# Shaping a nanobody against a DinB-like protein

The target, a DinB-like domain-containing protein from Chloroflexota: MDKATLIRRIHEERERLLQALEGLSPEEMTDVPVVGEWTVKDILAHLAVWQGRLITALFQLEQGRRPKDLELSPAEVDALNARIYREQKDRPLERVLADLHGTFQQLLRRLERFSDADLTQPGRFPGLAGPLWELIASETYEHDAEHRVDIERWRAARRGSPGG

The starting binder, a nanobody (VHH): QVQLVESGGGLVQAGGSLRLSCAASGSDFRFKIMGWYRQAPGKQRELVAAITGGGSTDYGDFVKGRFTISRGNAKNTVYLQMNSLSVEDTAVYYCAAKRIAGPQGEFDYWGQGTQVTVSS

Modelled complex:
């Protein structure tokens, strides 16, 4: 996948995620669980933190280093997600939204530094198993889509329960 | 709608090998963590192996180097190579996939399972 297509998909899926939030009050975004104990705010904070970690990983790849996040075990990923949840839980919604936007803009600027060859050629970056575009896709538009689906399912379930 | 489909189970003699496969369909995204669990009659479901998108793995203690989890080339495909099987490995083996969301620590999607039976 070339850079132009990758960036377009990143924009499209972020827009779909934000559209899935339309019509929610601040209270609906902060007080109502969507998946497990996580509210919309918790999901957005989680996305923002992982987007910031992707920016760090991209910087490390530019410097010829293997990103430390690629070495996390399944159990360590679970522990990190739990820690992010605890650390972000009390952050105000407006701050979380600013984090989400700010990390998105920073990510787009970082991606401009990579060529189509950087993104598509396997083995371009030591320690990266596949082409770089696959890592970026999984941490950007696929991650946004995963949580957009969570939000859409939650909203659909609320419409299907007209007050029993 | 996500569906996980296991294959490769069956009957094998002790000391033998099997290769289990799992593929996910209906997903727009790559799962961060996929894995295998097993459940023998009368026992609790237990972790066999898990793998991240980056290739890092965890194994249940009972595996003792006999099993290897790997990702396939196709999106959301995993394999479990099981060697040196013993009667204690007889169980239903479930493919599982986990979204990154939620502190619950549980897998969000489960296959129907494939029976592995090891005869002495």
């Amino acid at each position: 996948m070339d850079k132009a297509t990758l960036i377009r998909r990143i924009h499209e899926e972020r827009e779909r995620l934000l559209q899935a939030l339309e019509g929610l009050s601040p209270e609906e975004m902060t007080d109502v669980p969507v998946v497990g104990e996580w509210t919309v705010k918790d999901i957005l904070a989680h996305l923002a933190v992982w987007q910031g970690r992707l920016i760090t990983a991209l910087f490390q790849l530019e410097q010829g280093r293997r990103p430390k996040d690629l070495e996390l075990s399944p159990a360590e990923v679970d522990a990190l997600n739990a820690r992010i949840y605890r650390e972000q839980k009390d952050r105000p919604l407006e701050r979380v939204l600013a984090d989400l936007h700010g990390t998105f803009q920073q990510l787009l600027r970082r991606l401009e530094r990579f060529s189509d060859a950087d993104l598509t050629q396997p083995g371009r970056f030591p320690g990266l198993a596949g082409p770089l575009w696959e890592l970026i896709a999984s941490e950007t538009y696929e991650h946004d889509a995963e949580h957009r689906v969570d939000i859409e399912r939650w909203r659909a379930a609320r419409r299907g329960s007209p007050g029993g | 709608q996500v569906q996980l489909v296991e294959s490769g189970g069956g009957l094998v003699q002790a000391g033998g090998s099997l290769r289990l496969s799992c593929a996910a369909s209906g997903s727009d995204f790559r799962f961060k963590i996929m894995g295998w669990y097993r459940q023998a009659p009368g026992k609790q479901r237990e972790l066999v192996a898990a793998i991240t998108g980056g290739g890092s793995t965890d194994y249940g203690d009972f595996v003792k180097g006999r099993f290897t989890i790997s990702r396939g080339n196709a999106k959301n495909t995993v394999y479990l190579q099981m060697n040196s099987l013993s009667v204690e490995d007889t169980a239903v083996y479930y493919c599982a996939a986990k979204r990154i969301a939620g502190p619950q620590g549980e897998f969000d999607y489960w296959g129907q399972g494939t029976q592995v039976t090891v005869s002495s």

The site is mostly helical. Target P74 and V77 offer a small nonpolar patch, while target D78, E139, E142, E146 and D150 make much of the remaining surface acidic. The binder's CDR1 faces the glutamates, CDR2 lies along target L70 to A75, and CDR3 reaches toward target W38 and H46.

All structures and outcomes here come from model predictions, not from experiments. Residues are numbered sequentially along each chain, not by an antibody scheme. Each round makes one edit to the working design, the best so far, and only improvements carry forward.

## Charged side chains in CDR1 and CDR2

In round 1, D to Y at position 28 is predicted to be strongly unfavorable for binding. The CDR1 aspartate only grazes target E142, yet with tyrosine the binder has no reliable placement. So faint a contact does not explain so large a loss.

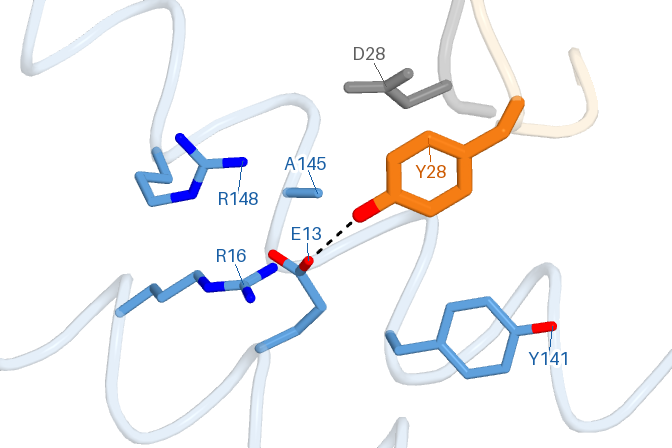
D to Y at position 28, with the old side chain gray, the new one orange, and target residues including Y141, A145 and R148 blue. These views use one predicted model apiece and draw its polar contacts as dashes; some don't hold up in repeat predictions, and the text doesn't count them.

Round 2 changes D to N at position 58, which greatly weakens predicted binding. This CDR2 aspartate rests against target P74 and hydrogen-bonds to the backbone of target A75. Asparagine keeps the shape without the charge, and no dependable pose emerges. A carboxylate may be the better partner for that backbone.

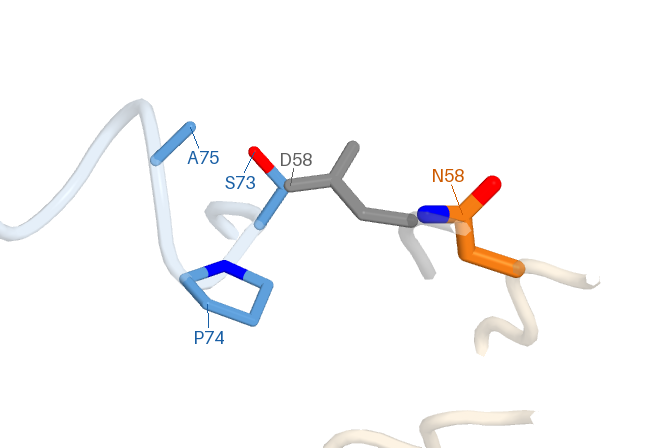
D to N at position 58, with target S73, P74 and A75.

With round 3's edit, K to M at position 32, the computed interaction is heavily disfavored. The CDR1 lysine forms a salt bridge with target E139. Methionine has similar reach but no charge, and the complex becomes uncertain, suggesting that the ion pair helps locate the binder.

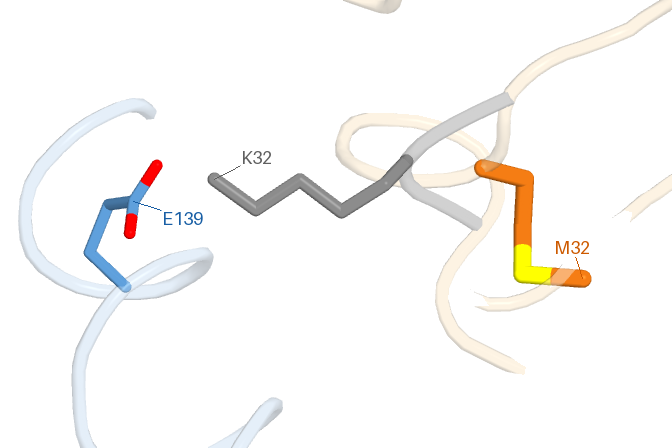
K to M at position 32, with target E139.

Round 4's variant, D to S at position 58, is expected to bind far less tightly than the working design. Again the binder finds no convincing position. Short, uncharged serine probably cannot replace the aspartate's hold on target P74 and A75.

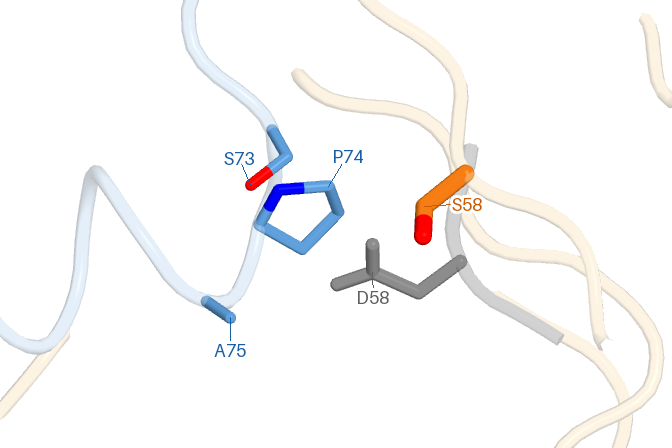
D to S at position 58, with target S73, P74 and A75.

Round 5 evaluates D to W at position 58, and the predicted effect is neutral. The binder shifts, and tryptophan lies against target L72 and S73 instead of P74 and A75. Binder I33 loses its packing with target V77, as do binder A50 and T52 with target P74. In exchange, binder K98 meets both of those residues, and binder A101 meets target H46. The large ring seems to support an alternative fit that asparagine and serine cannot. The starting sequence remains the working design.

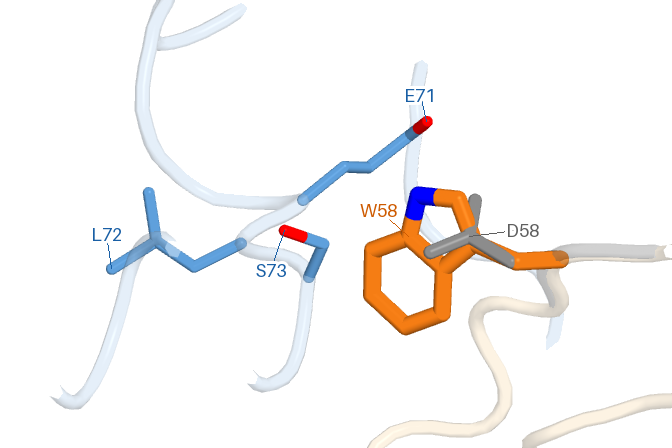
D to W at position 58, with the old binder laid onto the new pose beside target E71, L72 and S73.

## The middle of CDR3

In round 6, P to V at position 103 is likely neutral for modelled binding. Neither side chain keeps a lasting contact with the target, which may be why the swap matters little. Binder G105 gains a backbone hydrogen bond to target D78 without clear benefit, so proline stays.

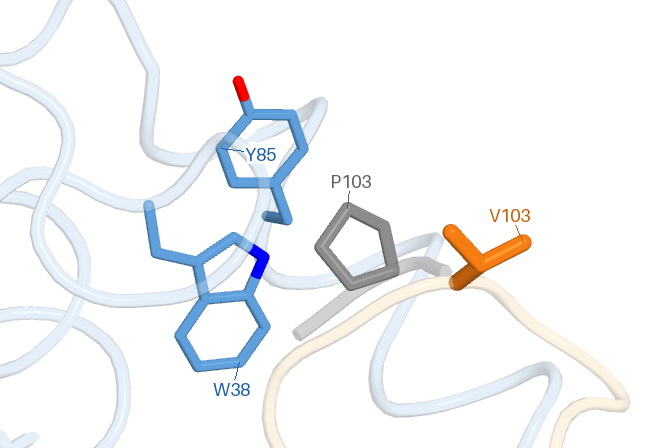
P to V at position 103, with target W38 and Y85.

## CDR2 beside target L70 to S73

In round 7, S to P at position 56 is favorable for predicted binding. Serine hydrogen-bonds to the backbone of target L70 and L72, whereas proline nestles against target E71 and L72. Binder T52 also gains contact with target S73, and K75 in the binder's framework forms a salt bridge with target E142. Close packing, perhaps helped by a stiffer loop, appears to outweigh the lost hydrogen bonds. P56 joins the working design.

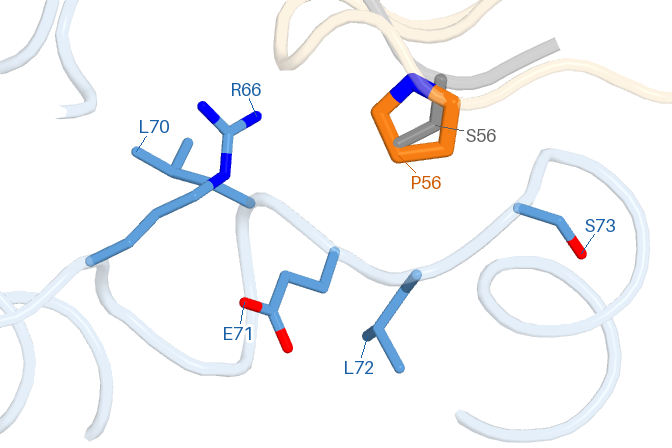
S to P at position 56, with target L70, E71, L72 and S73.

Round 8 changes G to Y at position 54, which strengthens predicted binding. Glycine only brushes target L70. Tyrosine presses against target L70, L135 and E139 and hydrogen-bonds to target S138 and E139, while binder K32 gains a hydrogen bond to the backbone of target S138. Tyrosine plausibly suits this mixed surface because it offers a ring to the leucines and a hydroxyl to their polar neighbors. Y54 is kept alongside P56.

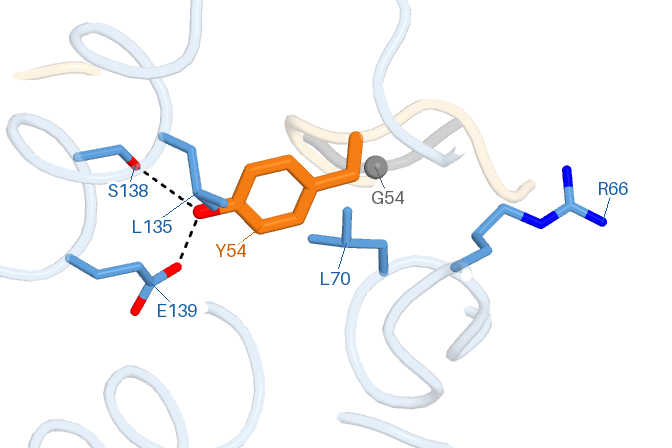
G to Y at position 54, with target L70, L135, S138 and E139.

## CDR1 and CDR3 around target E146 and W38

With round 9's edit, F to S at position 29, the computed interaction is disfavored. The phenylalanine ring lies against target E146, while serine scarcely reaches target E142 or E146. Binder Y54 also loses its packing against target E139. Even glutamates have nonpolar stems, and a broad ring probably covers them better than a small polar group. F29 stays.

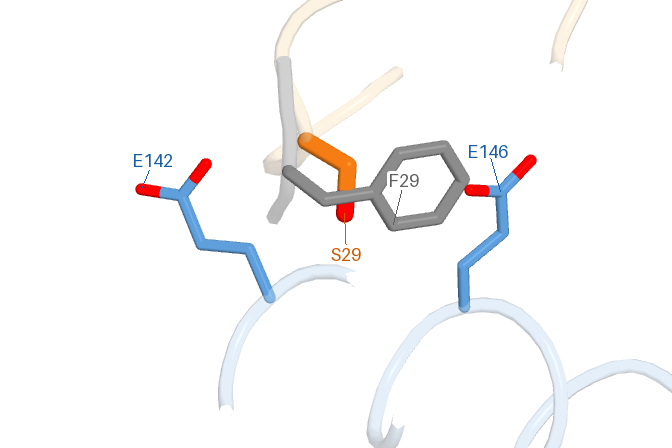
F to S at position 29, with target E142 and E146.

Round 10's variant, P to G at position 103, is expected to bind about as well as the working design. By now the proline leans on target W38, and glycine only skims target W38 and A82. Binder R30 gains a backbone hydrogen bond to target E142. As with valine earlier, the position seems tolerant, and proline is retained.

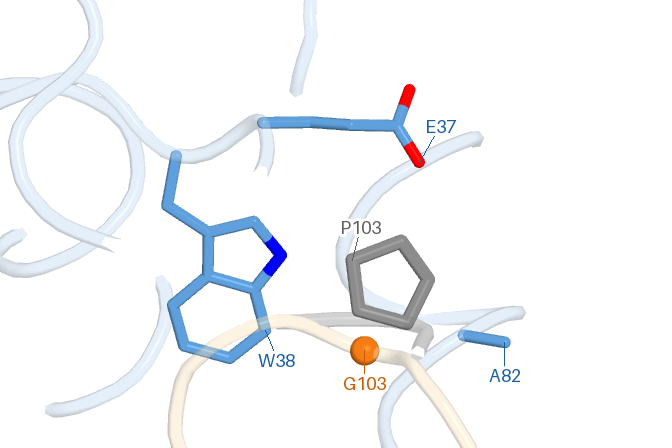
P to G at position 103, with target E37, W38 and A82.

Round 11 evaluates I to G at position 100, and the prediction is favorable. Isoleucine sits against target H46 and H147, with its backbone hydrogen-bonded to target E146. Glycine gives up the packing, keeps that bond and adds a backbone bond to target N81.

Elsewhere, binder K98 and R99 gain packing with target D78 and V35, respectively, and the backbone of binder R30 bonds to target E142. Binder Y54 loses its packing with target E139, and binder D58 loses a hydrogen bond to target S73. Removing bulk may let the CDR3 backbone settle against this polar surface. The working design now carries Y54, P56 and G100.

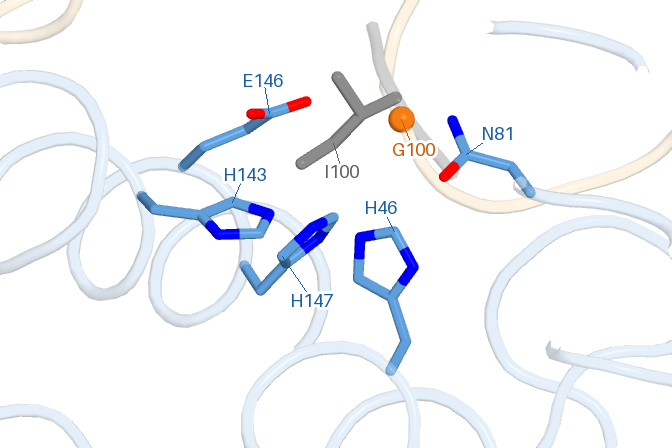
I to G at position 100, with target H46, N81, E146 and H147.

## CDR1 at target E142

In round 12, R to I at position 30 is likely very detrimental to modelled binding. Arginine engages target E142 through packing, a salt bridge and a backbone hydrogen bond, and isoleucine keeps only the packing. Although other contacts form, CDR3 loses some with target W38, D78 and A82. The missing charge is a plausible cause, and the edit is dropped.

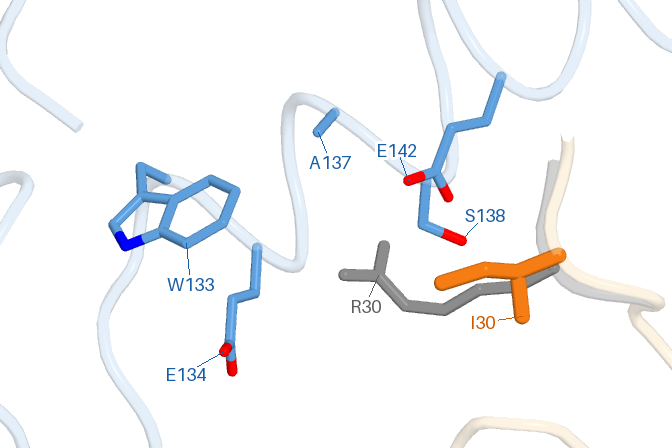
R to I at position 30, with target E134, S138 and E142.

In round 13, R to Q at position 30 is predicted to be unfavorable for binding. Glutamine hardly meets target E142, and binder G102 and G105 lose their backbone hydrogen bonds to target W38 and D78. New contacts from binder K32 to target S138 and binder R99 to target E146 do not compensate. Polarity alone apparently cannot stand in for arginine's charge and reach, so R30 remains.

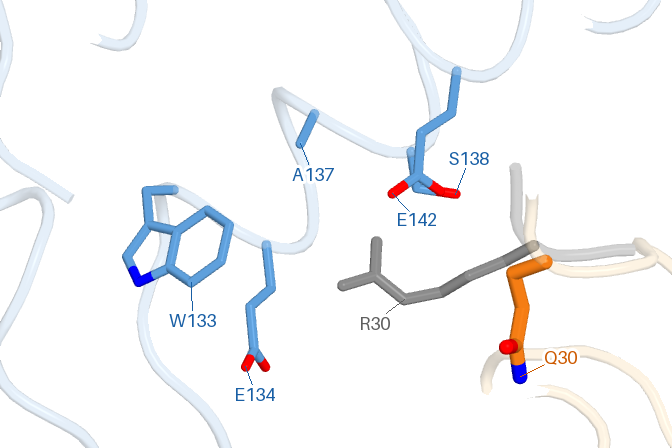
R to Q at position 30, with target E134, S138 and E142.

Round 14 changes F to P at position 29, which sharply weakens predicted binding. Phenylalanine here spans target E142 and E146, but proline contacts only E142. Among other shifts, binder R99 gains packing with target E146 and loses its salt bridge to target D150. Like serine, proline offers less surface, and its constrained backbone may also distort CDR1. The edit is set aside.

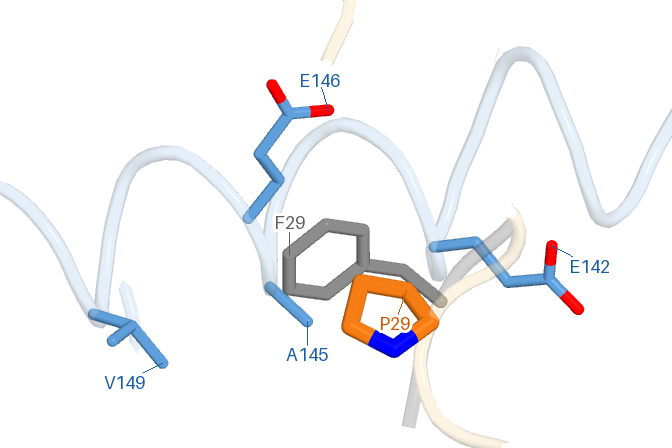
F to P at position 29, with target E142, A145, E146 and V149.

With round 15's edit, R to L at position 30, the computed interaction is strongly disfavored. Arginine's grip on target E142 gives way to glancing contacts with target S138, E142 and E146. CDR3 gains packing with target E146 but loses contacts with target V35, W38 and D78. Every uncharged replacement tried here fares worse, the nonpolar ones most of all, which points to the salt bridge. R30 stays.

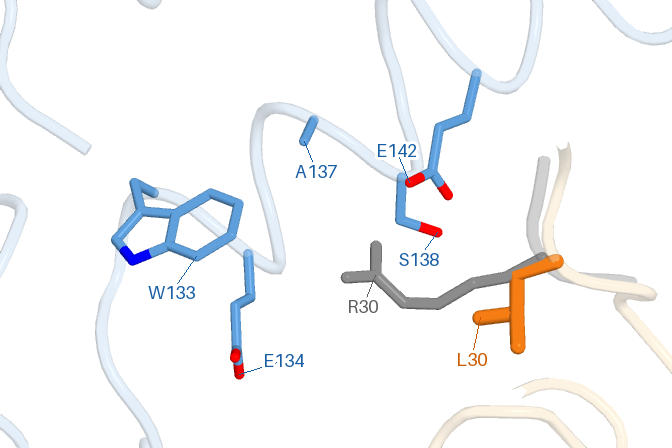
R to L at position 30, with target E134, S138 and E142.

## The whole interface

The best design combines G to Y at position 54, S to P at position 56 and I to G at position 100. It is predicted to bind far better than the starting nanobody, and its interface is modelled with confidence.

Its sequence: QVQLVESGGGLVQAGGSLRLSCAASGSDFRFKIMGWYRQAPGKQRELVAAITGYGPTDYGDFVKGRFTISRGNAKNTVYLQMNSLSVEDTAVYYCAAKRGAGPQGEFDYWGQGTQVTVSS

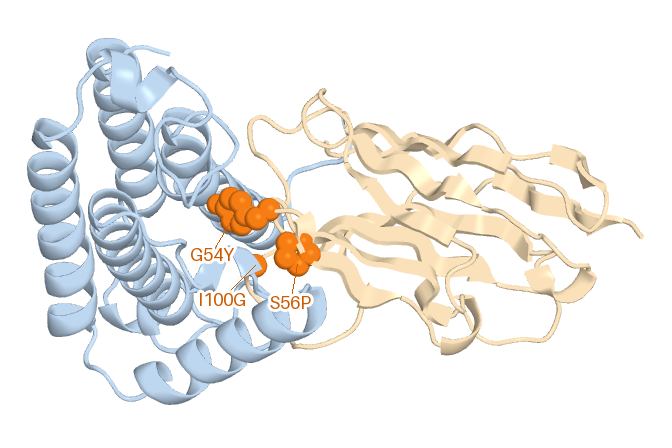
The final complex, with the target pale blue, the binder pale orange, and the side chains that differ from the start as orange spheres.

The predictions favor a binder that meets this acidic site with positive charge, especially R30 at target E142 and K32 at target E139. Binder K75, K98 and R99 also form salt bridges, though no round tests them. For packing, the predictions favor a broad ring at binder position 29, tyrosine at 54 and proline at 56. At position 100 they prefer glycine, binding through its backbone, to bulky isoleucine. Position 58 works with aspartate, or with tryptophan in a shifted pose, while position 103 tolerates proline, valine and glycine.

The same predictions argue against uncharged residues at binder positions 30 and 32, serine or proline at 29, asparagine or serine at 58, and tyrosine at 28.